The binder covers a mixed surface of helix and strand on a GNAT acetyltransferase domain-containing protein from Polaribacter. A helix bearing both aliphatic and charged side chains runs through the site, flanked by the N-terminal strand and its neighbors and by a second helix and the C-terminal segment. The binder is an antibody Fv. Every structure and binding outcome described here is a computed prediction rather than a measurement.

Target sequence: MIVKAVISDAEKLSEIAMQSKAVWGYSNDGLETWREDLTITPKIFDENYICKYVLDSKIVGFYVLNNSNLDVYILEFLFIDPNYIEKGIGHELLLNAIAISKKAKRLQVLSDPNAEAFYTKYGFKVIDNIKSSIPGRLLPKMELQLR

Starting design: VH: QVQLVQSGAEVKKPGSSVKVSCKASGGTDILLIISWVRQAPGQGLEWMGWILIRTGLANYAQKFQGRVIITADESSNTAYMELNSLKSEDTAVYYCAKLELKVSPDNPGDFEKALDIWGQGTMVTVSS VL: DIVLTQTPLSLPVSLGDQASISCRSSQSLVDSDGNAYLHWYLQKPGQSPKLLIYKVSNRASGVPDRFSGSGSGTDFTLKISRVEAEDLGVYFCSQTLLGFRQTFGAGTKLELK

Residues are numbered sequentially along each chain, not by an antibody scheme. Each variant is compared with the parent, meaning the best design so far.

Against the starting design, heavy-chain L57I+K113L is predicted to leave the antibody a far poorer binder. In the parent, Leu57 rests against target Lys121 and Tyr122, while Lys113 forms a salt bridge with target Glu92. The variant cannot be placed reliably on the target, so its contacts are unknown. Either the lost charge pair or the branching of isoleucine near the backbone could be responsible.

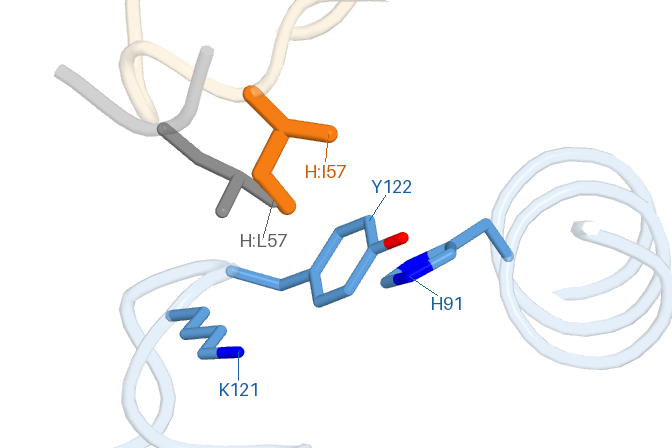
Heavy-chain L57I is shown by target His91, Lys121 and Tyr122, with the old side chain gray, the new one orange and target residues blue. Here and below, any dashes link polar atoms that lie close in one sampled model; the text follows the consensus of the predictions, so the two can differ.

If the binder acquires light-chain D33V+N35M, the complex is expected to be about as stable as before. Val33 keeps the contact of aspartate with target Val3 and adds target Met1, which Met35 touches just as asparagine does. Extra hydrophobic character beside this strand seems to earn little, and the parent stays.

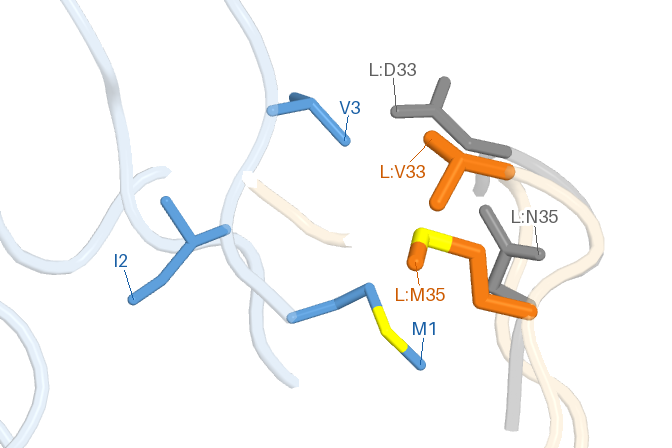
Light-chain D33V+N35M is shown with target Met1, Ile2 and Val3.

For heavy-chain S104K + light-chain G99Y, the modeled interface binds much as the parent's does. Lys104, like serine, only grazes target Tyr49 and Ile100. Tyr99 turns the glancing contacts of glycine into packing against target Gly88 and His91, and its backbone hydrogen-bonds to target Glu92. The added contacts bring no clear net gain, and neither change is kept.

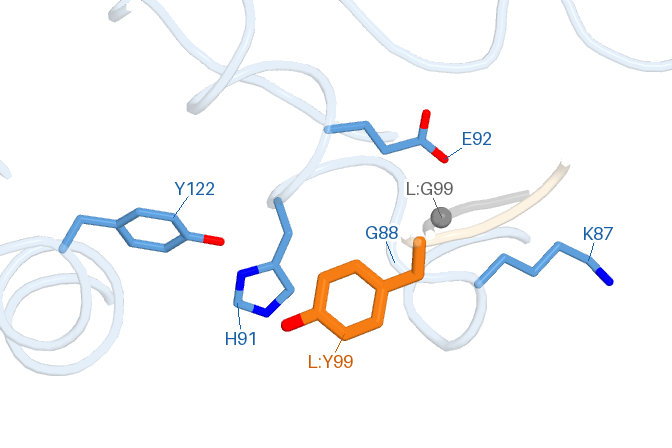
Light-chain G99Y appears among target Lys87, Gly88, His91 and Glu92.

The predicted effect of heavy-chain S104D + light-chain D31E on binding is favorable. Asp104 remains peripheral, brushing target Ile100, and Glu31 preserves the contact with target Met1 while extending its acidic side chain by one carbon. Nearby, light-chain Asp33 takes over a contact with target Met1 from light-chain Asn35, and light-chain Leu98 gains one with target Tyr53. These small shifts do not reveal which change helps. Both are carried into the new parent.

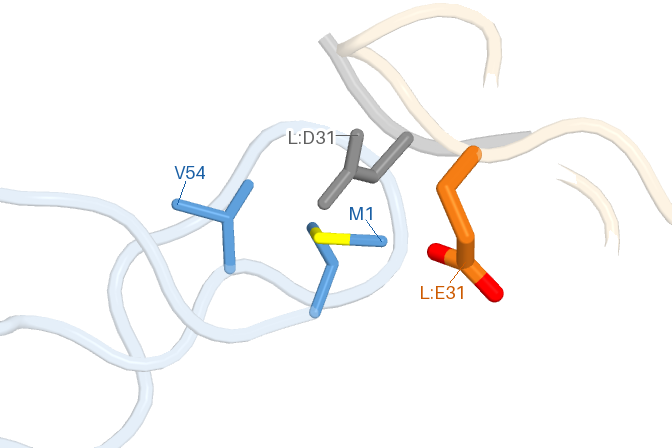
Light-chain D31E is shown beside target Met1 and Val54.

Taken alone, heavy-chain L57Y is computed to bind about as tightly as the parent. Tyrosine lies against target Lys121 and Tyr122, as leucine does. The position evidently has room for an aromatic ring but draws no advantage from it, so leucine stays.

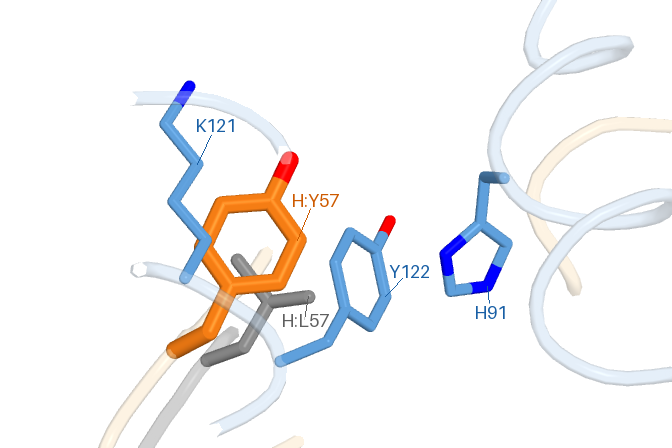
Heavy-chain L57Y is shown with target His91, Lys121 and Tyr122.

Relative to the parent, heavy-chain P105L + light-chain S32Y is predicted to leave binding essentially unchanged. Leu105 retains the backbone hydrogen bond to target Tyr49 and the packing against target Ile100, and also leans on Tyr49. Ser32 skims target Val54, and tyrosine merely skims that residue and Met1. The proline ring appears dispensable when its contacts survive, but neither change is adopted.

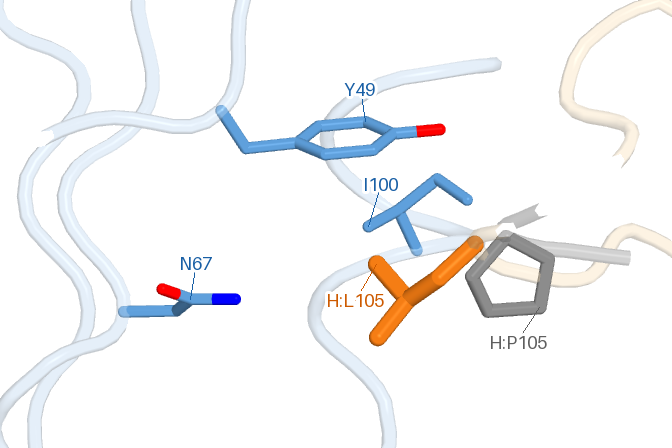
Heavy-chain P105L appears with target Tyr49, Asn67 and Ile100.

With light-chain E31H, the complex is expected to be less stable. Histidine touches target Met1 as glutamate does, and light-chain Ser32 joins it there. However, light-chain Tyr37 loses target Met1, light-chain Leu98 loses target Tyr53, and the salt bridge from heavy-chain Lys113 to target Glu92 disappears. Exchanging a flexible acid for a ring may unsettle the interface well beyond the changed residue. Glu31 is retained.

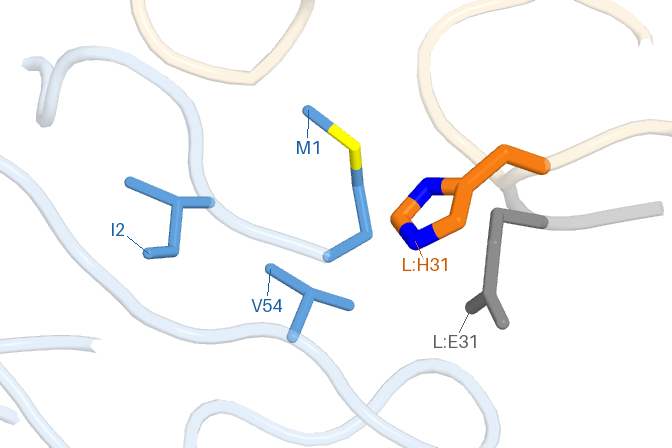
Light-chain E31H is shown near target Met1, Ile2 and Val54.

For heavy-chain L52A+L57V, the modeled interface binds far worse. Position 52 makes no persistent target contact as either leucine or alanine, while the shorter Val57 keeps target Lys121 but loses Tyr122. Reduced cover of that ring is a plausible cost, although trimming Leu52 could also remove support within the antibody loop. The parent stands.

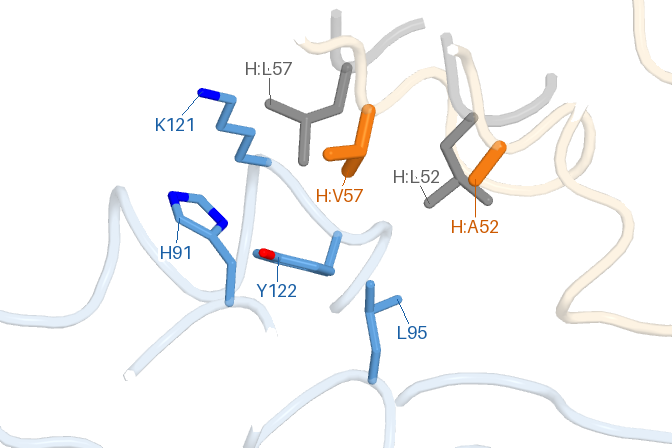
Heavy-chain L52A+L57V is shown with target His91, Leu95, Lys121 and Tyr122.

For binding by heavy-chain F111S + light-chain F100E, the computed verdict is favorable. In this parent Phe111 only brushes target Asn96, so little is surrendered when serine makes no lasting contact. Phe100 packs against target His91, Glu92 and Leu95, whereas Glu100 hydrogen-bonds to His91 while sitting near the like charge of Glu92. The polar bond may outweigh that repulsion. Elsewhere in the light chain, Leu98 gains target Glu92, and Asn35 replaces Asp33 and Tyr37 against target Met1. Both changes pass into the new parent.

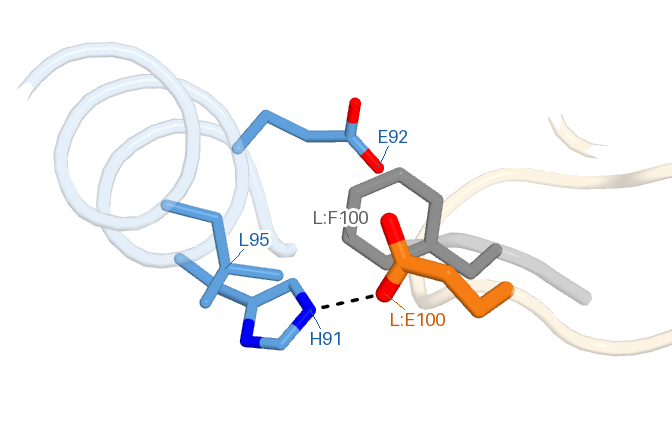
Light-chain F100E is shown against target His91, Glu92 and Leu95.

Taken together, heavy-chain I30L+D106A is predicted to bind much less tightly than the parent. Ile30 contacts target Lys102, Leu144 and Leu146, spanning the helix and the C-terminal segment. Leucine keeps Leu146 and gains Gln145 but lets go of the other two, suggesting that shape matters even between isomers. Position 106 only grazes target Lys4 in either form, though alanine could forfeit some electrostatic attraction. Both changes are dropped.

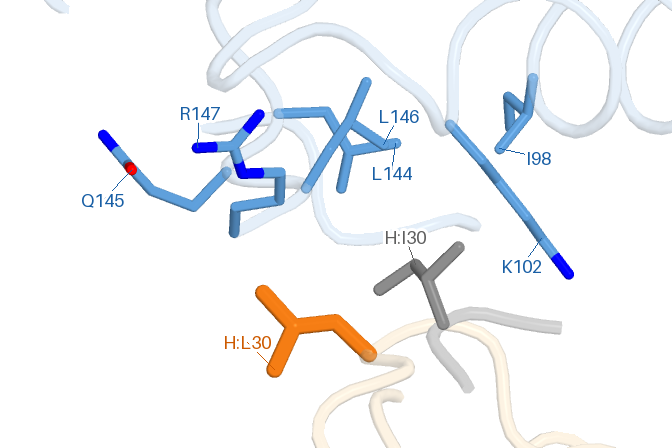
Heavy-chain I30L appears among target Ile98, Lys102, Leu144, Gln145 and Leu146.

Against the parent, heavy-chain D106G + light-chain L98K is predicted to make a far poorer binder, with no dependable bound structure. In the parent, Asp106 lightly touches target Lys4, and Leu98 lies against target Lys87 and Glu92. A lysine might be repelled by Lys87, and glycine might loosen the heavy-chain loop, but the effects cannot be separated. Neither is kept.

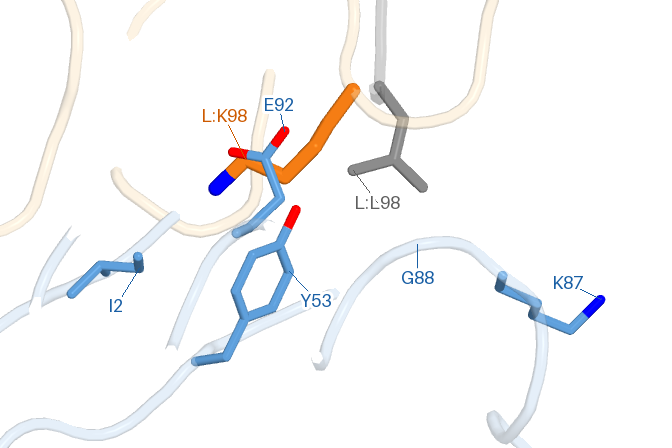
Light-chain L98K, overlaid on the parent's pose, is shown with target Tyr53, Lys87 and Glu92.

Should the binder acquire heavy-chain D29L+P108F, the complex is expected to be far less stable. Asp29 forms a salt bridge with target Lys102, which leucine cannot supply. Pro108 nestles among target Ile2, Val3, Lys4 and Cys51, its backbone hydrogen-bonded to target Asn96, and phenylalanine may be too bulky there. No trustworthy arrangement of the variant emerges to distinguish these explanations, and the parent remains.

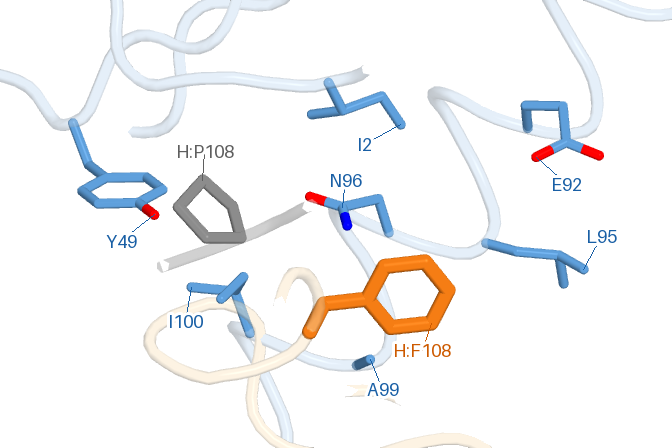
Heavy-chain P108F, overlaid on the parent's pose, is shown with target Ile2, Tyr49, Asn96 and Ile100.

For heavy-chain G109Y, the interface is computed to bind far worse. Gly109 makes a backbone-to-backbone hydrogen bond with target Ile2, whereas the variant finds no convincing position on the target. Such close approach to a strand probably leaves little room for a large side chain, or requires backbone angles that favor glycine. The change is discarded.

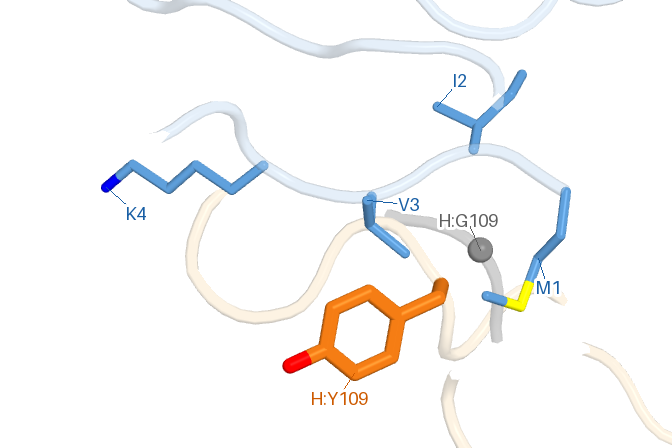
Heavy-chain G109Y is shown alongside target Met1, Ile2, Val3 and Lys4.

The predicted effect of heavy-chain G109P on binding is strongly unfavorable, and the bound geometry is again unresolved. Proline is much smaller than tyrosine, but it restricts the backbone and lacks an amide hydrogen, either of which could disrupt pairing with target Ile2. Both replacements fit a need for the compactness and freedom of glycine, which stays.

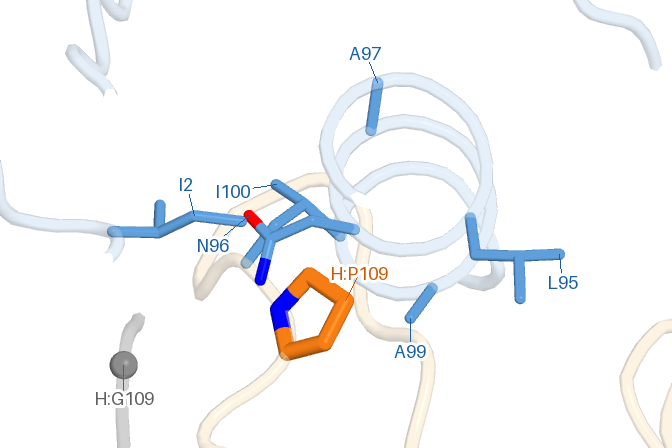
Heavy-chain G109P, overlaid on the parent's pose, appears with target Ile2, Leu95, Asn96 and Ala99.

On its own, heavy-chain S111W is expected to bind more tightly than the parent. Where serine has no steady partner, tryptophan packs against target Leu95 and Asn96, and heavy-chain Leu52 also gains contact with target Tyr122. The broad indole probably covers helix surface that serine cannot reach. This variant becomes the parent.

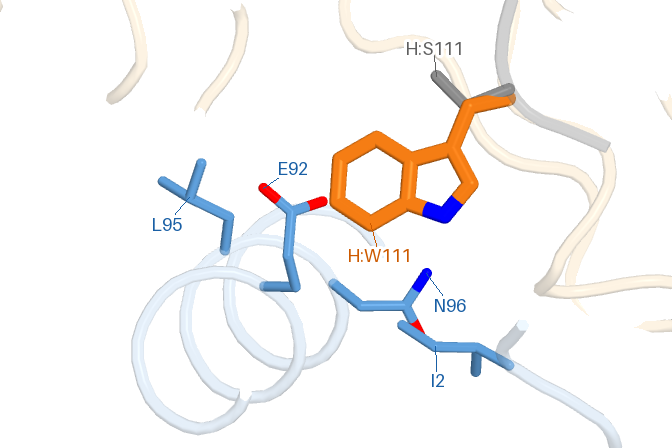
Heavy-chain S111W is shown with target Ile2, Glu92, Leu95 and Asn96.

Compared with this parent, light-chain E100F is predicted to leave a poorer binder. The restored phenylalanine packs against target His91, Glu92 and Leu95 but gives up the hydrogen bond to His91. Added contacts from light-chain Glu31 to target Met1, and from light-chain Leu98 to target Lys87 and Ile89, do not compensate. This reversion isolates position 100 and suggests that a polar partner for the histidine is worth more than aromatic cover. Glu100 stays.

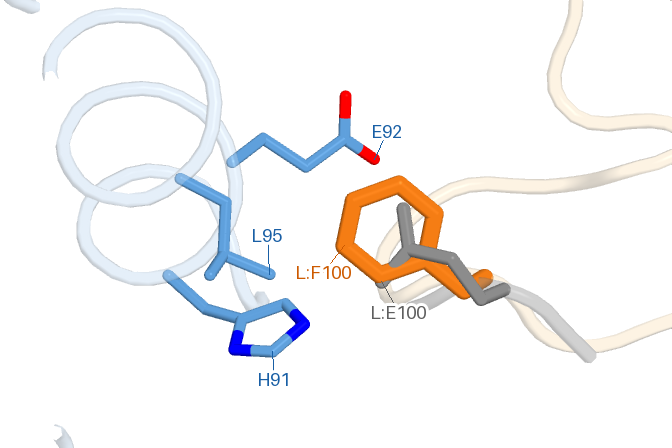
Light-chain E100F is shown beside target His91, Glu92 and Leu95.

With heavy-chain P108T+G109L, the complex is expected to be far less stable. In the parent, Pro108 packs against target Val3, Lys4 and Cys51 and bonds through its backbone to target Asn96, while Gly109 pairs with target Ile2. The variant has no reliable placement. Given the earlier single changes, losing glycine could suffice, leaving the role of threonine unknown. The parent is kept.

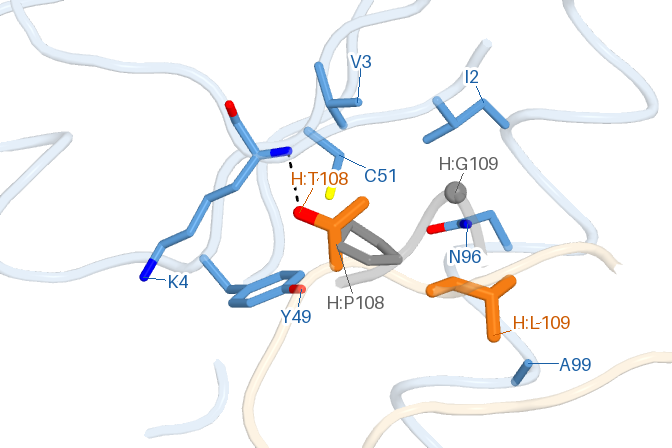
Heavy-chain P108T+G109L appears with target Ile2, Val3, Lys4, Cys51 and Asn96.

The best design overall carries heavy-chain S104D+F111W and light-chain D31E+F100E, with the tryptophan reached by way of serine. It is predicted to bind far better than the starting design, and its interface is modeled with confidence.

Final design: VH: QVQLVQSGAEVKKPGSSVKVSCKASGGTDILLIISWVRQAPGQGLEWMGWILIRTGLANYAQKFQGRVIITADESSNTAYMELNSLKSEDTAVYYCAKLELKVDPDNPGDWEKALDIWGQGTMVTVSS VL: DIVLTQTPLSLPVSLGDQASISCRSSQSLVESDGNAYLHWYLQKPGQSPKLLIYKVSNRASGVPDRFSGSGSGTDFTLKISRVEAEDLGVYFCSQTLLGERQTFGAGTKLELK

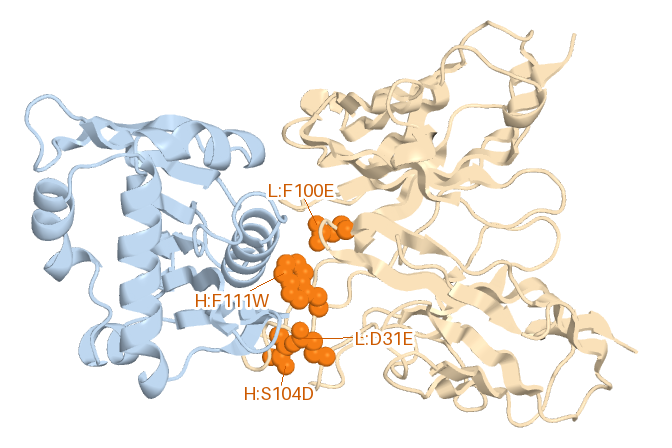
The final complex is shown with the target pale blue, the binder pale orange and side chains that differ from the start as orange spheres.

The predictions favor a binder whose third heavy-chain loop fits closely against both the target's N-terminal strand and its central helix. Heavy-chain Gly109 pairs with the backbone of target Ile2, compact Pro108 packs beside it, and the large aromatic Trp111 covers target Leu95 and Asn96. The helix's polar residues are met by polar partners: light-chain Glu100 for target His91, heavy-chain Lys113 for target Glu92, and heavy-chain Asp29 for target Lys102. Glutamate is preferred to histidine at light-chain 31, where it finally hydrogen-bonds to the backbone of target Asp56 despite their like charges. On the other flank, heavy-chain Ile30 supplies aliphatic packing against target Leu144 and Leu146, and either leucine or tyrosine at heavy-chain 57 suits target Lys121 and Tyr122.

The clearest things to avoid are replacing heavy-chain Gly109 and trading either light-chain glutamate for the ring tried there. The predictions also disfavor variants that remove the salt bridges, put a beta-branched residue at heavy-chain 57, or alter heavy-chain Ile30, Leu52, Asp106 or Pro108 or light-chain Leu98, although these cautions rest on paired changes. Extra hydrophobic bulk at light-chain 32, 33 and 35 brings no predicted benefit in the combinations tried.